# Fitting an antibody to a BolA family protein

An aspartate on a loop of the target, a BolA family transcriptional regulator from Rhodospirillales, meets both chains of the starting antibody Fv. The rest of the site spreads over nearby helices, loops and a strand. All structures and binding outcomes here come from computation, not measurement.

Target: MPQSRSERMHACLNTCFSPRLMEVVDESALHAGHAGMRESGATGETHYAMMVVSEDFCGTSRVQRSRMVHDALEPEFRRGLHALSLSLRTPEEHALREKAV

Starting binder: VH: EVQLVESGAEVKKPGASVKVSCKASGYIVHPGKVTWVRQAPGQGLEWMGWILPNSGATNYAQRLQGRVTMTTDTSTSTAYMELRSLRSDDTAVYYCARKTLIEIGGNYVEGPPWGQGTLVTVSS VL: DIQMTQSPSSLSASVGDRVTITCRASQSISNQLNWYQQKPGKAPKLLISAASSLQSGVPSRFSGSGSGTDFTLTISSLQPDDFATYYCQQEYSSQRTFGQGTKLEIK

Predicted complex (target, then binder):
Amino acid sequence: MPQSRSERMHACLNTCFSPRLMEVVDESALHAGHAGMRESGATGETHYAMMVVSEDFCGTSRVQRSRMVHDALEPEFRRGLHALSLSLRTPEEHALREKAV
Amino acid sequence: EVQLVESGAEVKKPGASVKVSCKASGYIVHPGKVTWVRQAPGQGLEWMGWILPNSGATNYAQRLQGRVTMTTDTSTSTAYMELRSLRSDDTAVYYCARKTLIEIGGNYVEGPPWGQGTLVTVSS
Amino acid sequence: DIQMTQSPSSLSASVGDRVTITCRASQSISNQLNWYQQKPGKAPKLLISAASSLQSGVPSRFSGSGSGTDFTLTISSLQPDDFATYYCQQEYSSQRTFGQGTKLEIK
């Protein structure tokens, strides 16, 4: 069976970060009517919201984490991934945010 | 088919450095994190650290901080671990472990995870 | 560092026996524990990740359980091929550590 982009992205992120938590949500339908998307012909698997919680982000800045994730998913950008909305935390950071809510 | 091949055994004197290589043969769609683990003769496994090949991000075991450098050459699919200021208790087999992804029919599949090990002997 | 203590350090068992190896962490590591098998002269092989997730190609007689500080690797019916040393490893901390190992000898 063909893997979805979400399944391929899960595999890439698991090999790089061994996430404690990971959520990958295809938001392409929210952008399907966007003029750029219609002109390109892309209708699915293009826009994702992702939350990744990994101890391997310890000691890194938000900019560094974003670069690490984009580098890990470079093959998917070559295959039509257009945009990511990212929430990248250590487990400690994630726990603190959950208590503050 | 992908194989992880490490460089050959080395004999070093105290104070020298060693650089072990780990090459992935075959086509890799995603190289993944490269982890280095060593094992002294008759002893258990010791985690040394990891490198992310594409970004160059590293994390080293605290005991080795300052003596170890991990690098990659993505054009040759090769990872390197250099250990400096060698001591006799650095005598060990050095393994690379990779969560490599290969592509089969458009799908990502896990490749072989470990090299065969490199014996480094440090003696006066 | 989080210390990982395995019990027993070694054991002998017969083919067909149920074998249990334990691993205790010095602090809670949630389910962030891996089990590795290593045969003489060979690289380690990952058997179980996240305390209980069996890796592809690993025989179903292997299982893992536990959370927090206490973890168990079980071999339900020991086979001759299972002669090896077994290691637990935590991935909870960025400073990964292995247990000292458990040598399993087949009678």

Numbering runs sequentially along each chain, not by an antibody scheme. Each mutant is made from, and compared with, the template: the best design so far.

## 1. Heavy-chain V109->I

Q: What verdict would you give V109->I for binding the target?

A: Neutral; predicted binding is about level, and the template stays. Neither valine nor the slightly larger isoleucine makes lasting contact with the target from this CDR-H3 position.

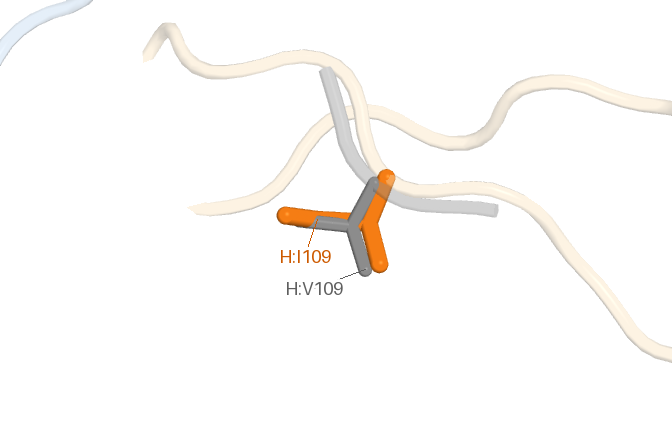
Heavy-chain V109->I, with the old side chain gray and the new orange; target residues, blue in close-ups, are too distant to appear. In every panel, a dashed line is a polar contact in that particular model; the text follows the consensus of the predictions, so the two can differ.

## 2. Heavy-chain E110->I

Q: Were the binder to carry E110->I, how would it fare?

A: It is predicted to be roughly on par with the template, which is retained. Neither side chain engages the target, which may be why removing this CDR-H3 charge matters little.

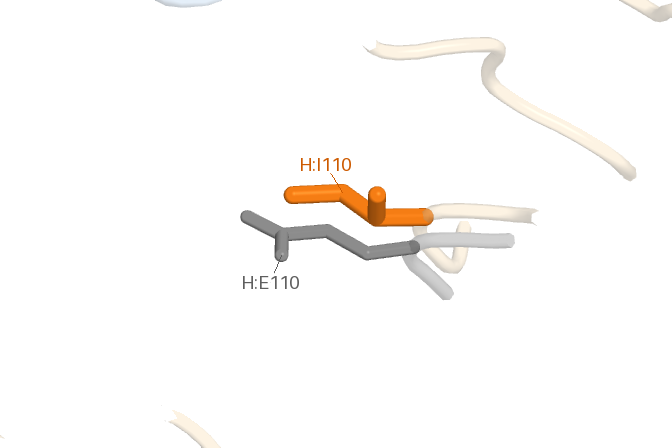
Heavy-chain E110->I, with no target residue near enough to draw.

## 3. Heavy-chain P53->T

Q: Would you keep the P53->T mutant or drop it?

A: Keep it; predicted binding improves greatly, and it becomes the template. Neither residue at this CDR-H2 position holds onto the target, but other heavy-chain contacts shift. H30 leaves target C12 and A72, P31 settles against A72, and K99 gains hydrogen bonds to target S18 and the N14 backbone. Replacing a rigid proline may let the loops seat differently.

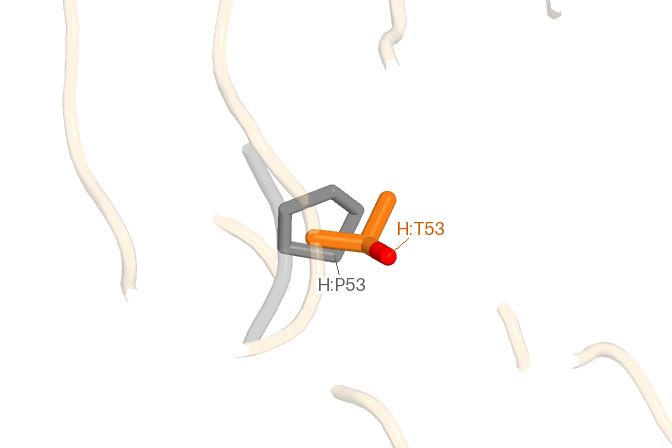
Heavy-chain P53->T, with no target residue in drawing range.

## 4. Heavy-chain G32->I

Q: Which tag fits G32->I: better, worse or tie?

A: Worse, by a wide predicted margin. The CDR-H1 glycine grazes target T15 and C16, whereas isoleucine finds no stable contact. Heavy-chain N54 and K99 lose their hydrogen bonds to the target backbone at D71 and N14. A branched side chain probably crowds this close approach to the helix.

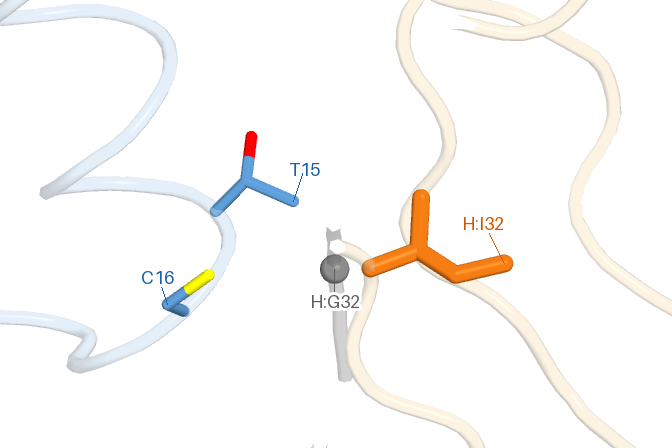
Heavy-chain G32->I beside target T15 and C16.

## 5. Heavy-chain Y108->N

Q: Is Y108->N predicted to bind more strongly than the template?

A: No, it is predicted to be far weaker. The CDR-H3 tyrosine lies against target R8, C12 and E76, hydrogen-bonds to E76, and bonds to Q3 through its backbone. With asparagine, the binder cannot be placed reliably. The small amide presumably cannot cover the helical surface as the ring does.

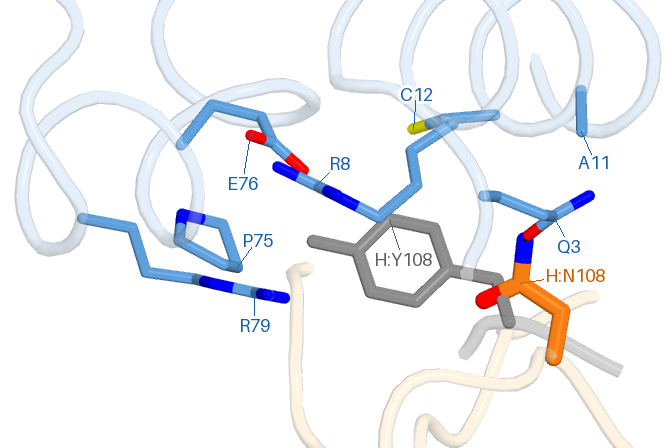
Heavy-chain Y108->N among target residues including R8, C12 and E76.

## 6. Heavy-chain L52->P

Q: What is your verdict on L52->P?

A: Unfavourable; modelled binding goes down. Leucine in CDR-H2 rests on the hydrophobic target residues C16 and F17, while proline only brushes target D56. Contacts appear elsewhere, but heavy-chain K33 and N54 lose hydrogen bonds to the target backbone. Proline likely both shortens the nonpolar reach and constrains the loop.

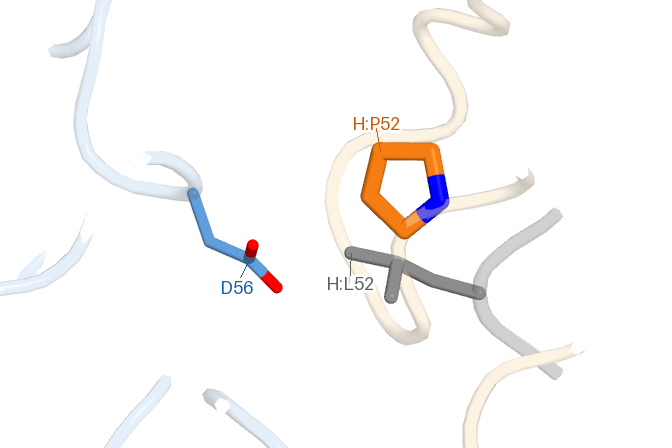
Heavy-chain L52->P near target D56, with the old binder overlaid on the new pose.

## 7. Heavy-chain Y108->F

Q: How would a binder carrying Y108->F compare with the template?

A: It is predicted to fare far worse. Phenylalanine keeps the contacts with target Q3, R8 and C12 and meets R79, but loses both packing and hydrogen bonding with E76. Since the mutation removes only a hydroxyl, that group's bond to the glutamate appears important.

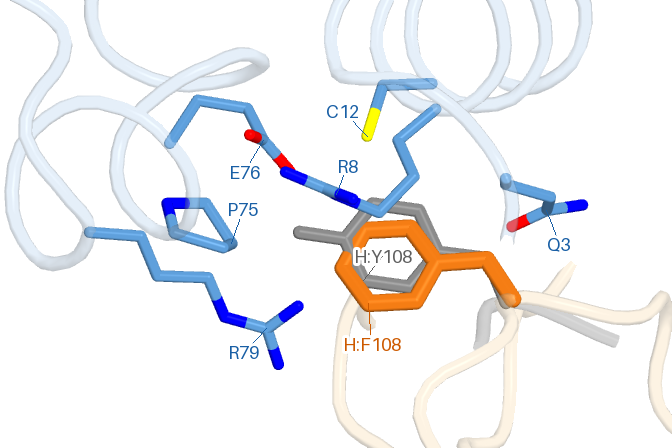
Heavy-chain Y108->F with target residues including R8, C12, E76 and R79.

## 8. Heavy-chain S55->N

Q: Should S55->N be kept or dropped?

A: Drop it; computed binding suffers badly. This CDR-H2 serine fits against target M68 and D71, which asparagine merely skims. Heavy-chain N54 moves its hydrogen bond from the backbone of D71 to that of M68, and heavy-chain A57 loses M68. The larger amide seems to nudge the loop out of place.

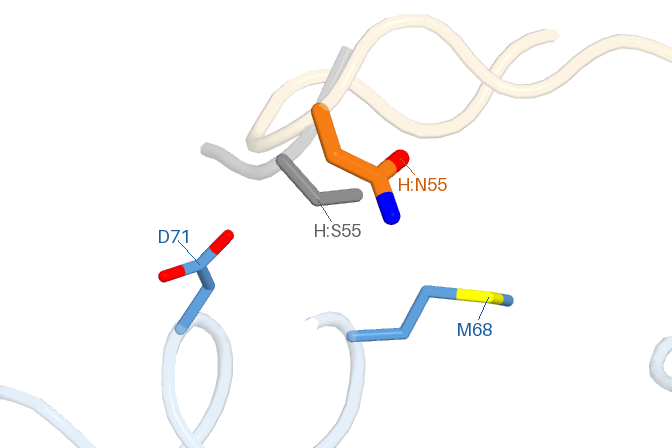
Heavy-chain S55->N beside target M68 and D71.

## 9. Heavy-chain G32->L

Q: Would you tag G32->L better, worse or tie?

A: Worse, and the predicted loss is large. Where glycine makes only glancing contact, leucine presses on target C16 and A72. Yet heavy-chain L52, N54 and S55 lose contacts with target F17, D71 and M68, respectively. As with isoleucine, bulk here probably unseats CDR-H2, outweighing any local gain.

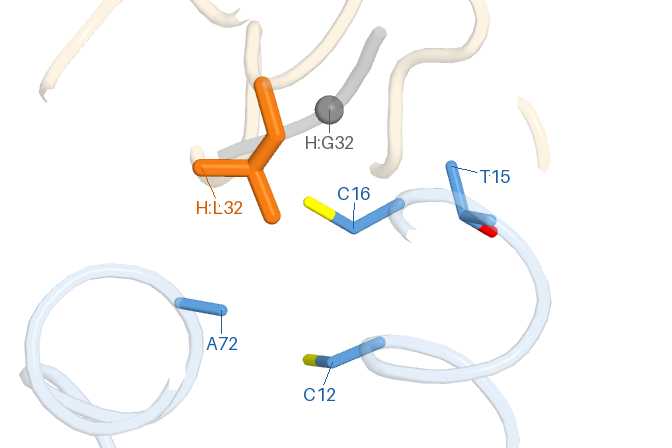
Heavy-chain G32->L with target C12, T15, C16 and A72.

## 10. Heavy-chain P112->F

Q: Is P112->F expected to be a stronger binder than the template?

A: Yes, it is predicted to be stronger, and it becomes the template, with heavy-chain T53 retained. Neither proline nor phenylalanine makes sustained target contact from this CDR-H3 position, though heavy-chain Y108 now also reaches target A11. The loop may sit more favourably, but the contacts alone do not establish the cause.

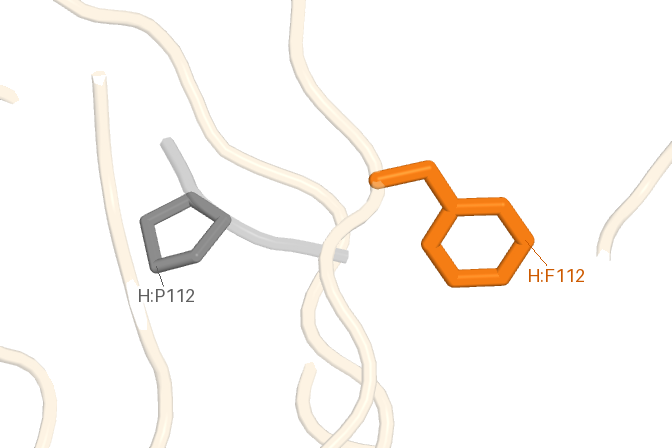
Heavy-chain P112->F, with the old binder overlaid on the new pose and no target residue close enough to show.

## 11. Heavy-chain K33->W

Q: How would you judge K33->W for binding?

A: Unfavourable; predicted binding falls sharply. The CDR-H1 lysine forms a salt bridge with the target's loop aspartate, D56, and a hydrogen bond to its C16 backbone. The mutant yields no trustworthy bound arrangement. Lost charge and added bulk are both plausible causes.

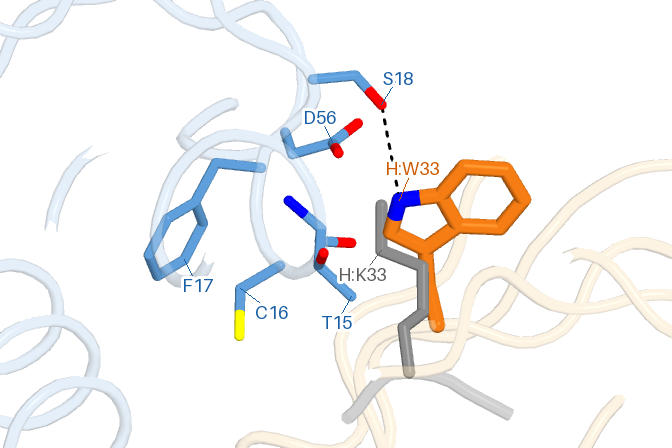
Heavy-chain K33->W near target T15, C16, F17, S18 and D56.

## 12. Heavy-chain L101->E

Q: Were the binder to carry L101->E, how would it do?

A: Far worse than the template, by prediction. This CDR-H3 leucine covers target A11 and C12, a nonpolar patch on a helix. With glutamate, the binder's placement is uncertain. Burying a carboxylate there would likely strip away its water without supplying a charged partner.

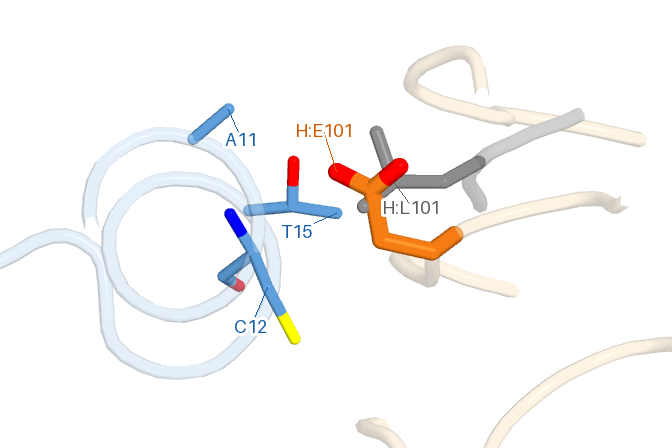
Heavy-chain L101->E beside target A11, C12 and T15.

## 13. Heavy-chain Y108->R

Q: Would you keep or drop Y108->R?

A: Drop it; modelled binding is much weaker. The backbone bond to target Q3 survives, but tyrosine's contacts with R8, A11, C12 and E76 vanish. Arginine lies near target R79, which loses its salt bridge to heavy-chain E103 and its hydrogen bond to heavy-chain G106. Charge repulsion probably compounds the loss of the tyrosine.

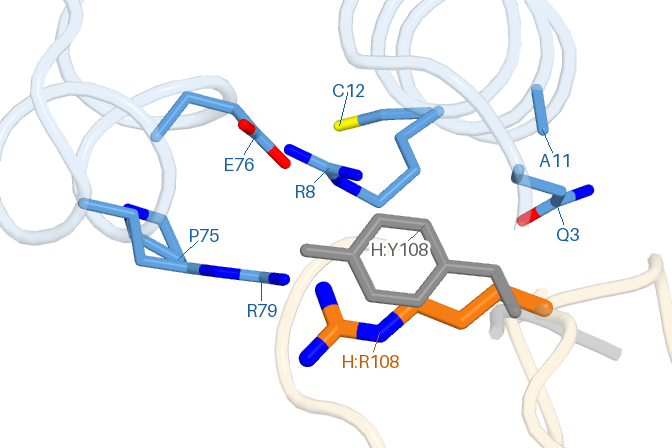
Heavy-chain Y108->R among target residues including Q3, E76 and R79.

## 14. Heavy-chain W50->N

Q: Better, worse or tie: which describes W50->N?

A: Worse, with a steep predicted drop. The CDR-H2 tryptophan leans on target D56, whereas asparagine has no consistent target partner. Light-chain S94 also loses target E55 and C58, and light-chain Q32 stops resting on target R20. The broad ring may therefore help position both chains.

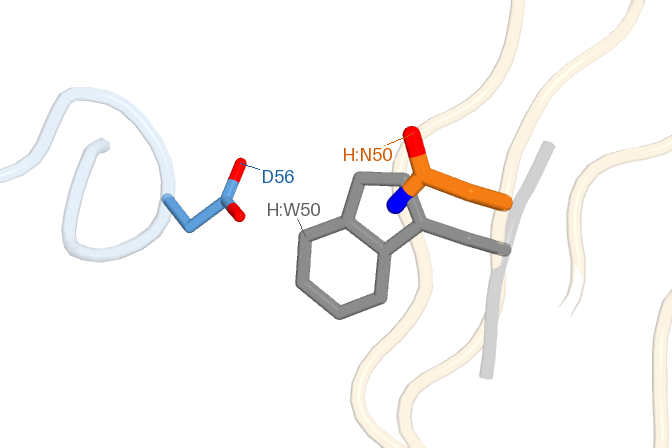
Heavy-chain W50->N beside target D56.

## 15. Heavy-chain K33->Y

Q: Does K33->Y give stronger predicted binding than the template?

A: No, predicted binding is far weaker. Tyrosine only skirts target T15 and C16, replacing neither the D56 salt bridge nor the bond to the C16 backbone. Heavy-chain L52 also loses target F17. Together with the tryptophan mutant, this suggests that the position needs a slender, positive side chain.

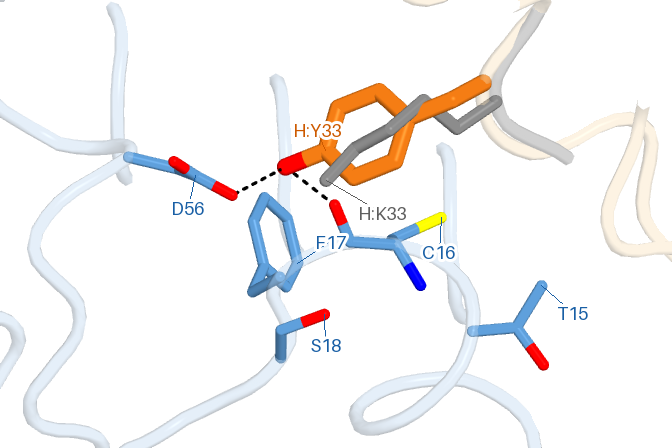
Heavy-chain K33->Y near target T15, C16, F17, S18 and D56.

## What the predictions favour

The best design carries heavy-chain P53->T and P112->F. It is predicted to bind far better than the starting binder, with a confidently modelled interface.

Final binder: VH: EVQLVESGAEVKKPGASVKVSCKASGYIVHPGKVTWVRQAPGQGLEWMGWILTNSGATNYAQRLQGRVTMTTDTSTSTAYMELRSLRSDDTAVYYCARKTLIEIGGNYVEGFPWGQGTLVTVSS VL: DIQMTQSPSSLSASVGDRVTITCRASQSISNQLNWYQQKPGKAPKLLISAASSLQSGVPSRFSGSGSGTDFTLTISSLQPDDFATYYCQQEYSSQRTFGQGTKLEIK

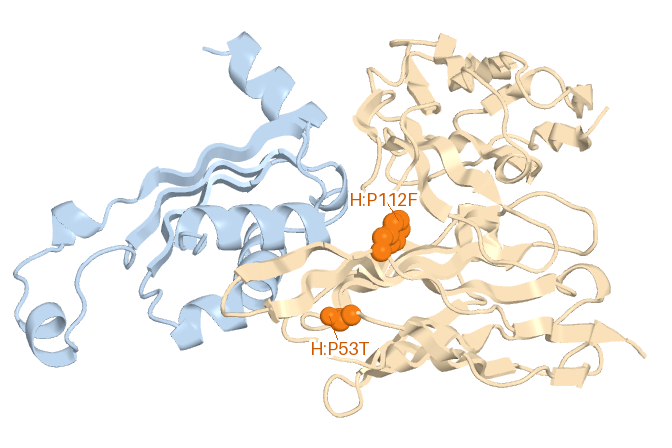
The final complex, with the target pale blue, the binder pale orange, and heavy-chain T53 and F112 as orange spheres.

On the heavy chain, the predictions favour lysine at 33 and tryptophan at 50 against target D56. They favour tyrosine at 108, with its ring against the target's helical surface and its hydroxyl available to E76. Leucines at 52 and 101 suit the nonpolar patches around target C16 and C12. The salt bridges from heavy-chain E103 to target R79 and from light-chain R96 to target D56 also belong to the modelled interface, though neither binder residue is mutated here.

Both gains come from replacing heavy-chain prolines that make no lasting target contact, so positions that may shape a loop deserve attention. At the heavy-chain interface itself, the predictions argue against added bulk at 32 or 55, aromatics at 33, a small polar residue at 50, proline at 52, negative charge at 101, and trading Y108 for asparagine, arginine or even phenylalanine.